Engineer: The target is a thioesterase domain-containing protein from Burkholderiaceae.

Target sequence: MSEFIEFPVRSPFIDALGMRLVRAEDGVSEVVLTLEPQHLNAWGVAHGGLTMSMLDVALSMAARSAANQSGVVTVEMNTSFMQPGRGELRAHARVMHQSSTMAFCEGEIRDASGAFVAKAIGTFKHVRKLAVGRAIVEQQEQ

Starting nanobody, numbered sequentially along the chain: DVQLQASGGGSVQAGGSLRLSCVASQNLSSFVSVGWYRQVPGSQRERVALINANRIYYAGSVEGRFTISRDNAKNSIYLQMNNLKPEDSAVYYCRALDYDSYWGQGTQVTVSS

Predicted structure:
């Protein structure tokens, strides 16, 4: 039995970092990442950018999962770093509130011992298509 | 540890109505999502109705006919099912979800043509 499921959209960034999706349903998400050398900072622990990336993915997956899996874009995210990240990291996120176009989310990362690594709050906008300059683009679904 | 008890199922003719109830053993307001799912033997459970935070979602097949509600004072979730069709026959499960997920035992709904 596999713990992991496929992300609903293709993202070269997510693929490159090696994130795995456990759950994204009903306004809640869970993402796992086992740290590799390329994820580490000069102290040998998770780079702050890596933990922010995990939280951004988890919060956005939660936002997508409440609506009919429509795409989202990050409007803002605030992150607090509590303890160094090591080993297997697990992010949990949930939608706290929604308007018709916005989702307000929170999430946290813990390590395998349950230690509180980081927490974020964020605001996401639901989009079906995204304007890039004069073009309109869609997400690559999978 | 949260326990959910679903009830209110039964047999009804097409066009009829049923009201499902689900009572939680603990404060229901702490769950960001509550919902009703249904399952026909041999299929995966499908989401029928969801309250996530302040918004409500319905499966297209039940929209306009089913209404989900929650009463936090009574720690209860309800599903009012009107204009029932044979295709609605299934075991119905309630769910409460935050970072942890809890399911009710299920209640059978049978709609005869």
């Amino acid at each position: 039995m596999s713990e992991f499921i496929e992300f609903p959209v293709r993202s070269p960034f997510i693929d490159a970092l090696g994130m795995r999706l456990v759950r994204a349903e009903d306004g809640v998400s869970e993402v796992v990442l086992t740290l590799e050398p390329q994820h580490l900072n000069a102290w040998g622990v998770a780079h702050g950018g890596l933990t922010m990336s995990m939280l951004d993915v988890a919060l956005s997956m939660a936002a997508r999962s409440a609506a009919n899996q429509s795409g989202v874009v990050t409007v803002e995210m605030n992150t607090s770093f509590m303890q160094p990240g090591r080993g297997e990291l697990r992010a949990h996120a949930r939608v706290m509130h929604q308007s018709s176009t916005m989702a307000f989310c929170e999430g946290e990362i813990r390590d395998a011992s349950g230690a509180f690594v980081a927490k974020a709050i964020g605001t996401f906008k639901h989009v079906r298509k995204l304007a890039v300059g004069r073009a309109i683009v869609e997400q690559q679904e999978q | 540890d949260v326990q959910l008890q679903a009830s209110g199922g039964g047999s009804v003719q097409a066009g009829g109505s049923l009201r499902l109830s689900c009572v939680a053993s603990q404060n229901l307001s702490s769950f960001v999502s509550v919902g009703w799912y249904r399952q026909v033997p041999g299929s995966q459970r499908e989401r029928v109705a969801l309250i996530n935070a302040n918004r409500i979602y319905y499966a297209g097949s039940v929209e306009g006919r089913f209404t989900i509600s929650r009463d936090n004072a009574k720690n209860s979730i309800y599903l009012q099912m009107n204009n029932l069709k044979p295709e609605d026959s299934a075991v119905y499960y309630c769910r409460a979800l935050d970072y942890d997920s809890y399911w009710g035992q299920g209640t059978q709904v049978t709609v005869s043509s």

Analyst: Every structure and binding effect here is inferred by computation rather than observed.

Engineer: The first design makes the swap L50A in the binder's CDR2, where Leu50 rests against the target's Asp26. What happens?

Analyst: The score is essentially unchanged, so the starting design remains the running best. Ala50 hardly reaches Asp26. The binder's Ser33 loses its hydrogen bond to the Asp26 backbone, and its Asn52 trades a bond to the target's Gln98 for one to Asp26. Such rearrangements may offset the shorter side chain.

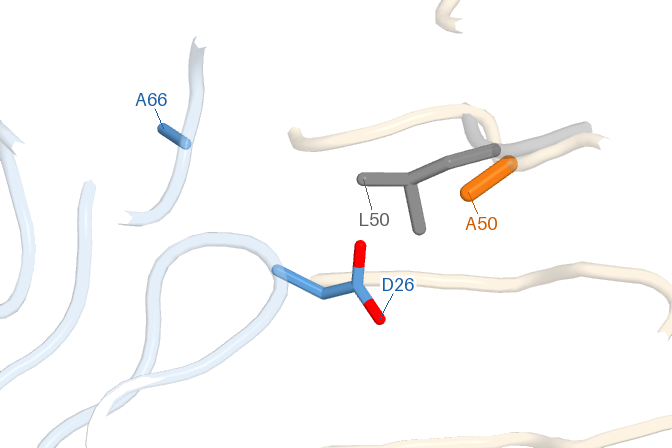
L50A beside the target's Asp26 and Ala66, with the old side chain gray, the new one orange and target residues blue. The close-ups each come from a single predicted structure, whose polar contacts are dashed; the description keeps to bonds found in a majority of the models.

Engineer: What about S33F, N52K and D98E together? Ser33 in CDR1 bonds to the target's Asp26 backbone, Asn52 meets its Ala66 and Gln98, and Asp98 in CDR3 forms a salt bridge with its Arg94.

Analyst: The calculation strongly disfavors this design and finds no reliable binding arrangement. Phenylalanine could crowd the space a small serine occupies, but the three swaps cannot be judged separately.

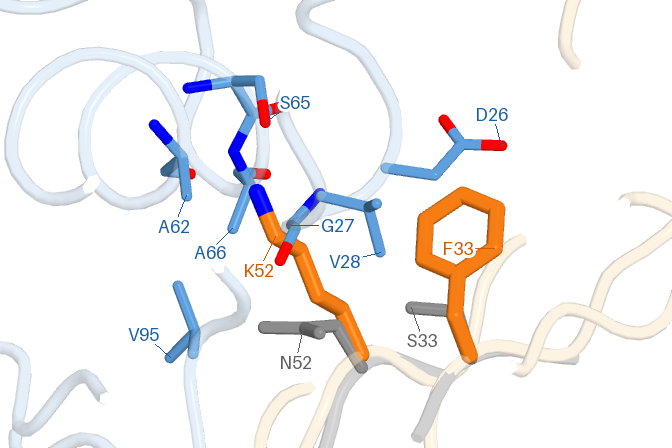
N52K and S33F laid onto the earlier design's pose, near target residues including Asp26, Gly27 and Ala66.

Engineer: And D98Y alone? The binder's Asp98 lies against the target's Arg94 and pairs with its charge.

Analyst: Predicted affinity falls steeply, and the binder cannot be placed with confidence. This swap stands alone, so the loss belongs to position 98. Tyrosine removes the negative charge and adds a large ring, and either could spoil the fit with Arg94.

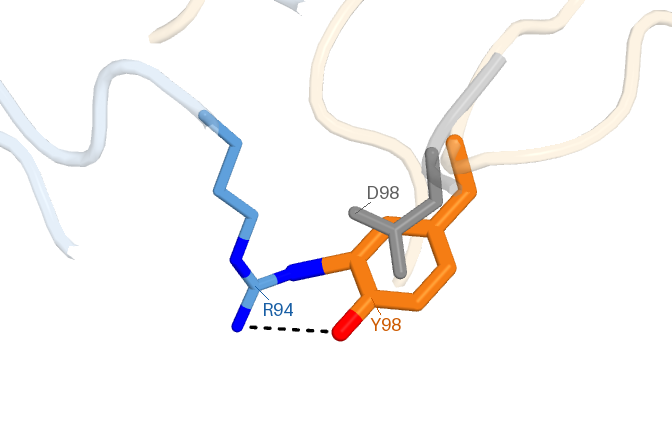
D98Y next to the target's Arg94.

Engineer: V32A shortens a CDR1 side chain that also leans on the target's Arg94. How does it fare?

Analyst: The modelled interface improves, and this becomes the running best. Ala32 still touches Arg94, and the backbone of the binder's Ser30 gains a hydrogen bond to it, although Asn52 and Tyr57 lose contact with the target's Ala66. The smaller side chain probably lets CDR1 settle more comfortably around the arginine.

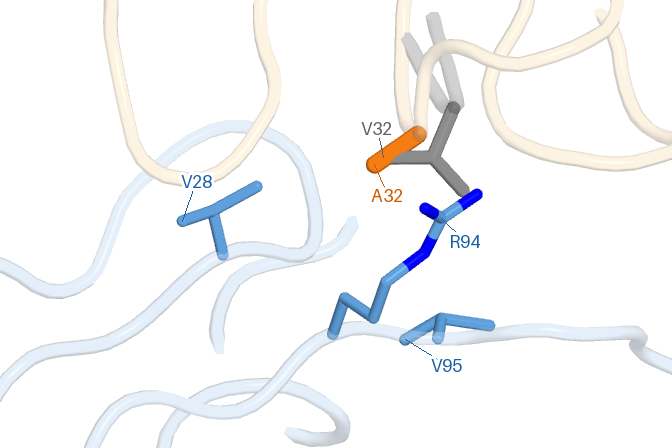
V32A with the target's Val28, Arg94 and Val95.

Engineer: With Ala32 kept, consider A53N, Y57T and Y99D. In CDR2, Ala53 touches the target's Met96, while Tyr57 meets its Ala67 and Gln98. Tyr99 in CDR3 covers the target's His92, Ala93, Arg94 and Glu108, and its backbone bonds to Arg23.

Analyst: This design is far inferior by the score, with no dependable docked structure. It gives up two aromatic rings and could put a negative charge near Glu108. Both are plausible costs, but neither is isolated.

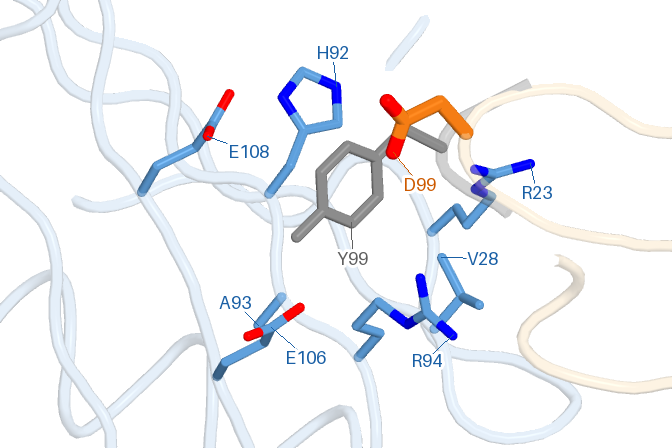
Y99D among target residues including Arg23, His92, Arg94 and Glu108.

Engineer: Take S33W with D100G. Ser33 has its bond to the target's Asp26 backbone, and Asp100 in CDR3 only grazes the target's Arg23.

Analyst: The predicted effect is strongly negative, and the complex is too uncertain to read contacts from. Replacing serine's hydroxyl with a bulky ring is again a suspect, though glycine might also loosen CDR3.

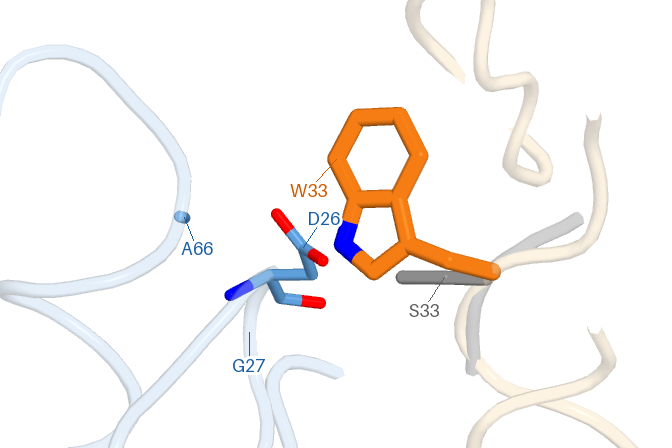
S33W near the target's Asp26, Gly27 and Ala66.

Engineer: What does F31Y do? Phe31 in CDR1 makes only glancing contact with the target's Arg94.

Analyst: The calculation is indifferent, and the running best stands. Tyr31 brushes Arg94 just as lightly, so the added hydroxyl seems to find no useful partner.

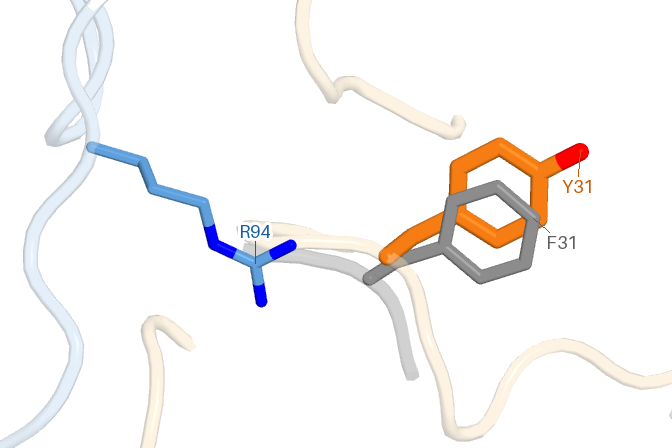
F31Y beside the target's Arg94.

Engineer: How about N52L, R95Q and L97I? Asn52 hydrogen-bonds to the target's Gln98 and Asp26 backbone. In CDR3, Arg95 forms salt bridges with the target's Glu25 and Asp26, and Leu97 sits against its Val28.

Analyst: The modelled interface deteriorates badly, leaving no trustworthy pose. Neutral glutamine cannot replace arginine's charge pairing with that acidic patch, which is a likely cost, although the other swaps may contribute.

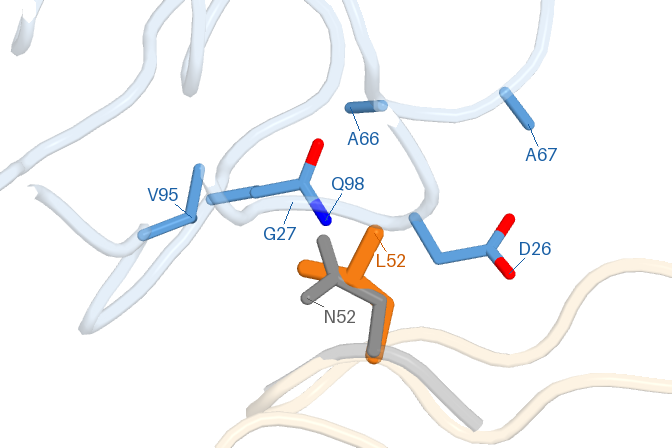
N52L with target residues including Asp26, Ala66 and Gln98.

Engineer: Suppose A53L is paired with R95L. Ala53 contacts the target's Met96, and Arg95 bridges its Glu25 and Asp26.

Analyst: Predicted affinity drops sharply, and no convincing complex emerges. Both designs that remove the binder's Arg95 fare this way, suggesting that its charge matters. Still, each carries other swaps, and here leucine could crowd position 53.

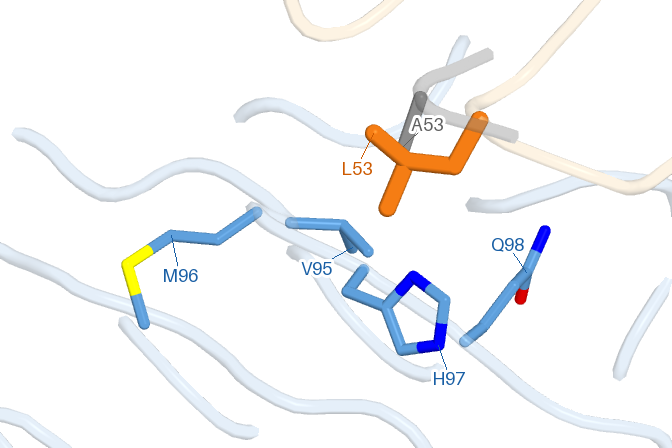
A53L facing the target's Val95, Met96, His97 and Gln98.

Engineer: Another design combines S33Y, L50G and Y99V. Ser33 and Leu50 both meet the target's Asp26, while Tyr99 spans its His92 to Arg94 and Glu108.

Analyst: It is heavily disfavored by the calculation, with the binder's placement unresolved. Every aromatic tried at position 33 accompanies such a result, which hints at limited room. The side chain lost at 50 and the ring lost at 99 could also matter.

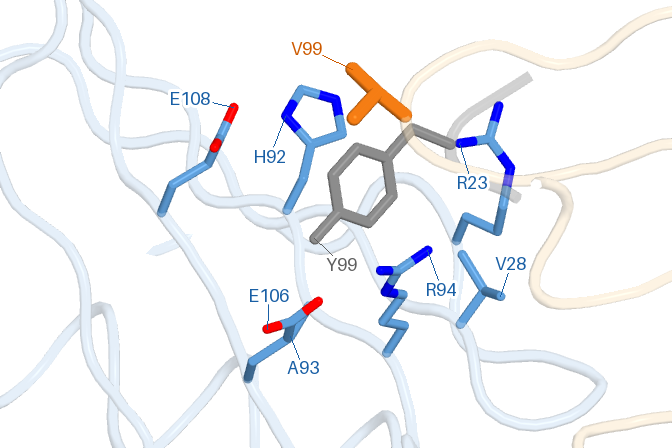
Y99V among target residues including His92, Ala93, Arg94 and Glu108.

Engineer: What of F31I, A53N and N54F? Phe31 skims the target's Arg94 and Ala53 touches its Met96. Asn54 in CDR2 lies against the target's His97 and Gln98, bonding to the Gln98 backbone.

Analyst: This one is inferior by the score. Ile31 has no lasting target contact, and Asn53 scarcely reaches Met96. Phe54 meets the target's Ala66, Val95 and Gln98 but cannot make asparagine's side-chain hydrogen bond. The binder's Ser33 and Asn52 also lose bonds, to Asp26 and Gln98 respectively, so the new nonpolar contacts apparently do not repay the polar losses.

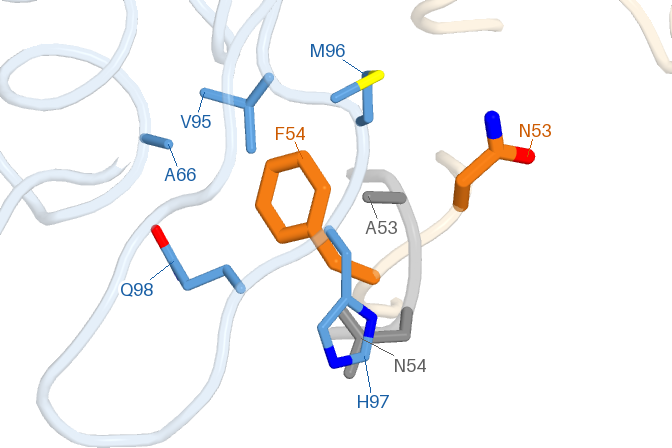
N54F and A53N with target residues including Val95, Met96, His97 and Gln98.

Engineer: Now S30L, N52I and Y99W. Ser30 bonds through its backbone to the target's Arg94, Asn52 bonds to its Asp26 and Gln98, and Tyr99 covers the patch around its His92 and Glu108.

Analyst: Predicted affinity rises substantially, and all three swaps enter the running best. Leu30 keeps the backbone bond, and Trp99 covers the same residues as tyrosine with a larger ring. Ile52 nestles against the target's Asp26 and Ala66 while its backbone bonds to Gln98. The binder's Ser33 and Arg47 gain close contact with Asp26, and its Ala53 with the target's Val95. A snugger fit may explain the gain, but no single swap can take the credit.

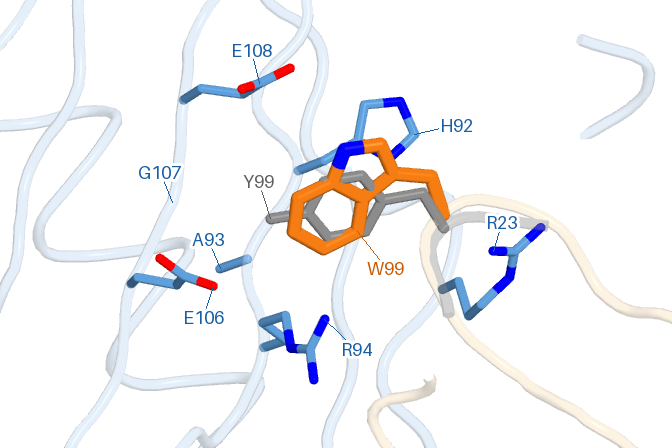
Y99W with target residues including Arg23, His92, Arg94 and Glu108.

Engineer: From there, what do N54G and W99I do? Asn54 engages the target's His97 and Gln98, and Trp99 lies across its His92, Ala93, Arg94 and Glu108.

Analyst: The modelled interface deteriorates markedly. Gly54 makes no persistent contact. Ile99 keeps the backbone bond to the target's Arg23, but of the patch under the ring it reaches only His92. Losing side-chain contact at both sites probably adds up.

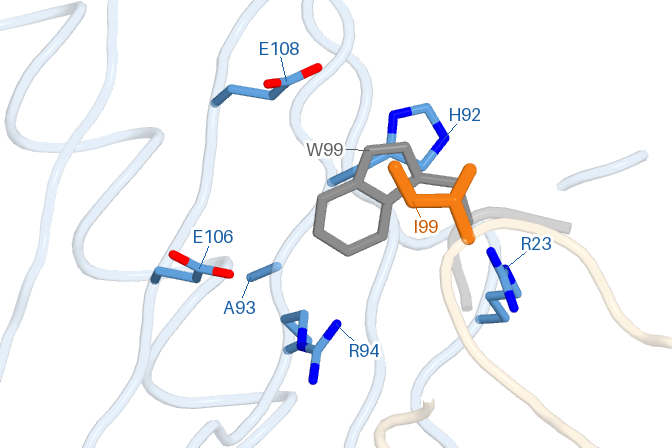
W99I near target residues including Arg23, His92, Arg94 and Glu108.

Engineer: And N54Q with R55L? Asn54 bonds to the target's Gln98 backbone, while Arg55 beside it rests on the target's Gln98 and Ser99.

Analyst: The predicted effect is large and negative. Gln54 bonds to the target's His97 instead and loses Gln98, while Leu55 keeps the neighbors arginine had. Asparagine's shorter reach may suit that backbone bond, which every replacement at 54 loses, but removing the charge at 55 could also count.

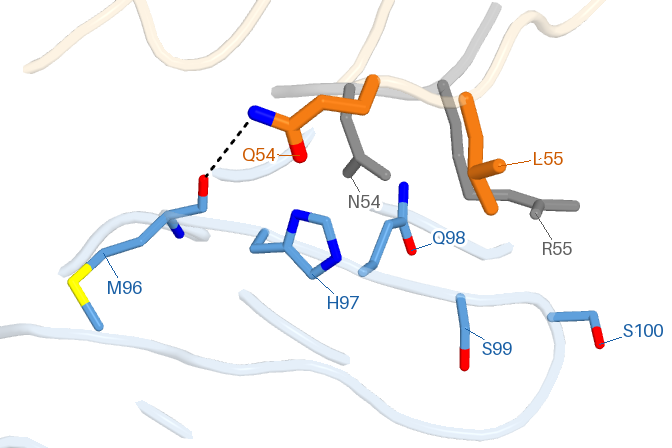
N54Q and R55L along the target's Met96 to Ser100.

Engineer: What about L50I and W99Q? Leu50 touches the target's Asp26, and Trp99 covers its His92 to Arg94 and Glu108.

Analyst: The score stays about level, so neither swap is kept. Ile50 still touches Asp26. Gln99 covers less but retains His92 and hydrogen-bonds to Glu108. The binder's Phe31 and Tyr57 also gain bonds, to the target's Arg94 and Ala66 respectively. Polar contacts may compensate for the ring, so an aromatic at 99 does not look essential.

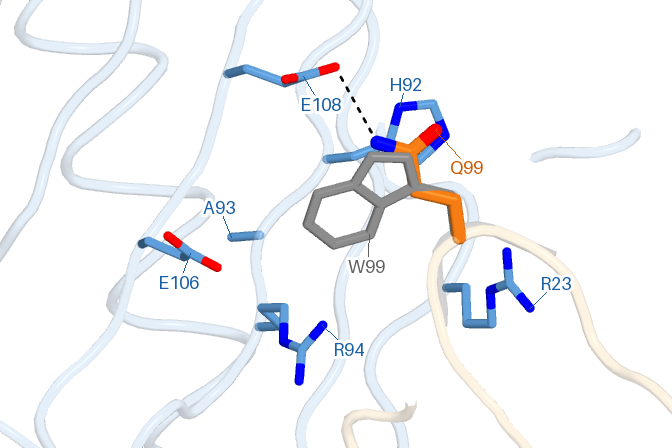
W99Q with target residues including Arg23, His92 and Glu108.

Engineer: How does F31L do alone, given that Phe31 only brushes the target's Arg94?

Analyst: The calculation disfavors it. Leu31 makes fuller contact with the target's Arg94 and Met96, while the binder's Ser33 sits less closely against Asp26. The contacts do not clearly explain the decline. Since tyrosine is tolerated, a ring here may help shape CDR1.

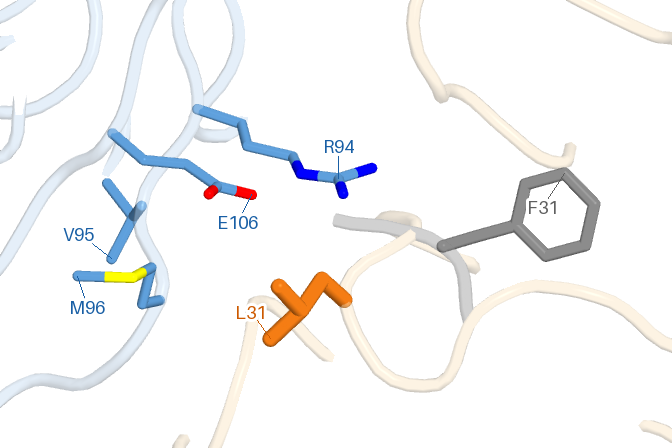
F31L near the target's Arg94, Val95, Met96 and Glu106.

Engineer: Consider L97N with D100P. Leu97 lies against the target's Glu25 and Val28, and Asp100 is just within reach of its Arg23.

Analyst: This design is superior by the score and becomes the running best. Asn97 keeps the Val28 contact and adds hydrogen bonds to Arg23 and the Glu25 backbone. The binder's backbone bond to Arg23 shifts from Trp99 to Asp98, and Pro100 has no sustained target contact. An amide plausibly suits this polar edge, but proline could also help by stiffening the loop.

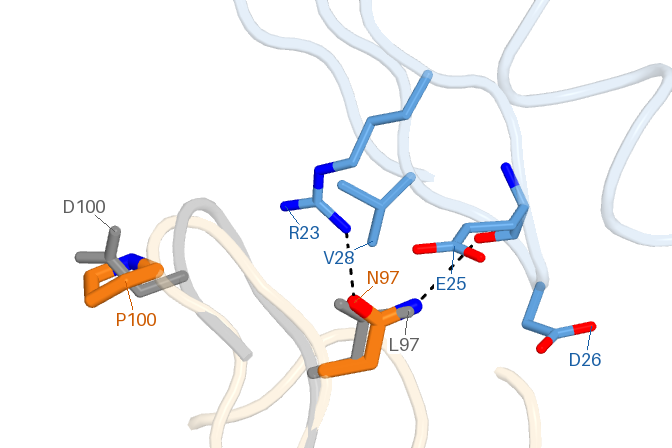
L97N and D100P with the target's Arg23, Glu25, Asp26 and Val28.

Engineer: Which design is best overall?

Analyst: That one, carrying S30L, V32A, N52I, L97N, Y99W and D100P. It is far superior to the start by the score, and its interface is predicted with confidence.

Final sequence: DVQLQASGGGSVQAGGSLRLSCVASQNLSLFASVGWYRQVPGSQRERVALIIANRIYYAGSVEGRFTISRDNAKNSIYLQMNNLKPEDSAVYYCRANDWPSYWGQGTQVTVSS

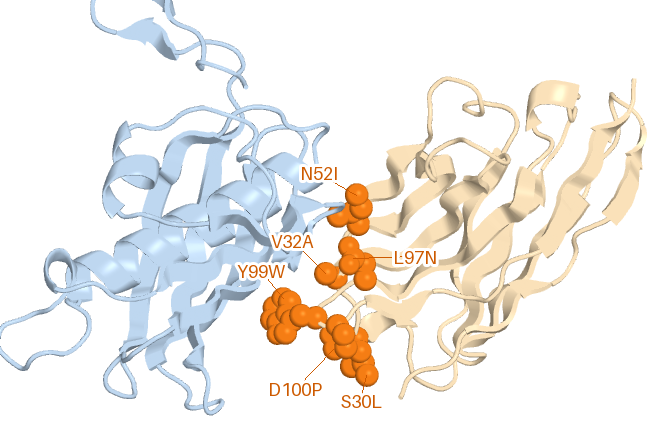
The whole final complex, with the target pale blue, the binder pale orange and side chains that differ from the start as orange spheres.

Engineer: What does this target want from a binder?

Analyst: The predictions favor complementary charges at two sites. The target's Glu25 and Asp26 pair with the binder's Arg95, and Asp26 is further held by Ser33 and the framework residues Tyr37 and Arg47. The target's Arg94 pairs with the binder's Asp98, with a small alanine at 32 and a backbone bond from 30 alongside.

Around these, the calculation favors binder positions 52 and 54 as isoleucine and asparagine by the target's Gln98, and 97 as asparagine by its Arg23. Position 99 suits a broad ring over the target's His92 to Arg94, or perhaps a glutamine reaching Glu108. These preferences come from combined swaps and are less certain. Position 50 tolerates alanine or isoleucine.

The clearest things to avoid are tyrosine at 98 and leucine in place of the ring at 31. Combined swaps also argue against aromatics at 33, removing the charge at 95 and replacing Asn54.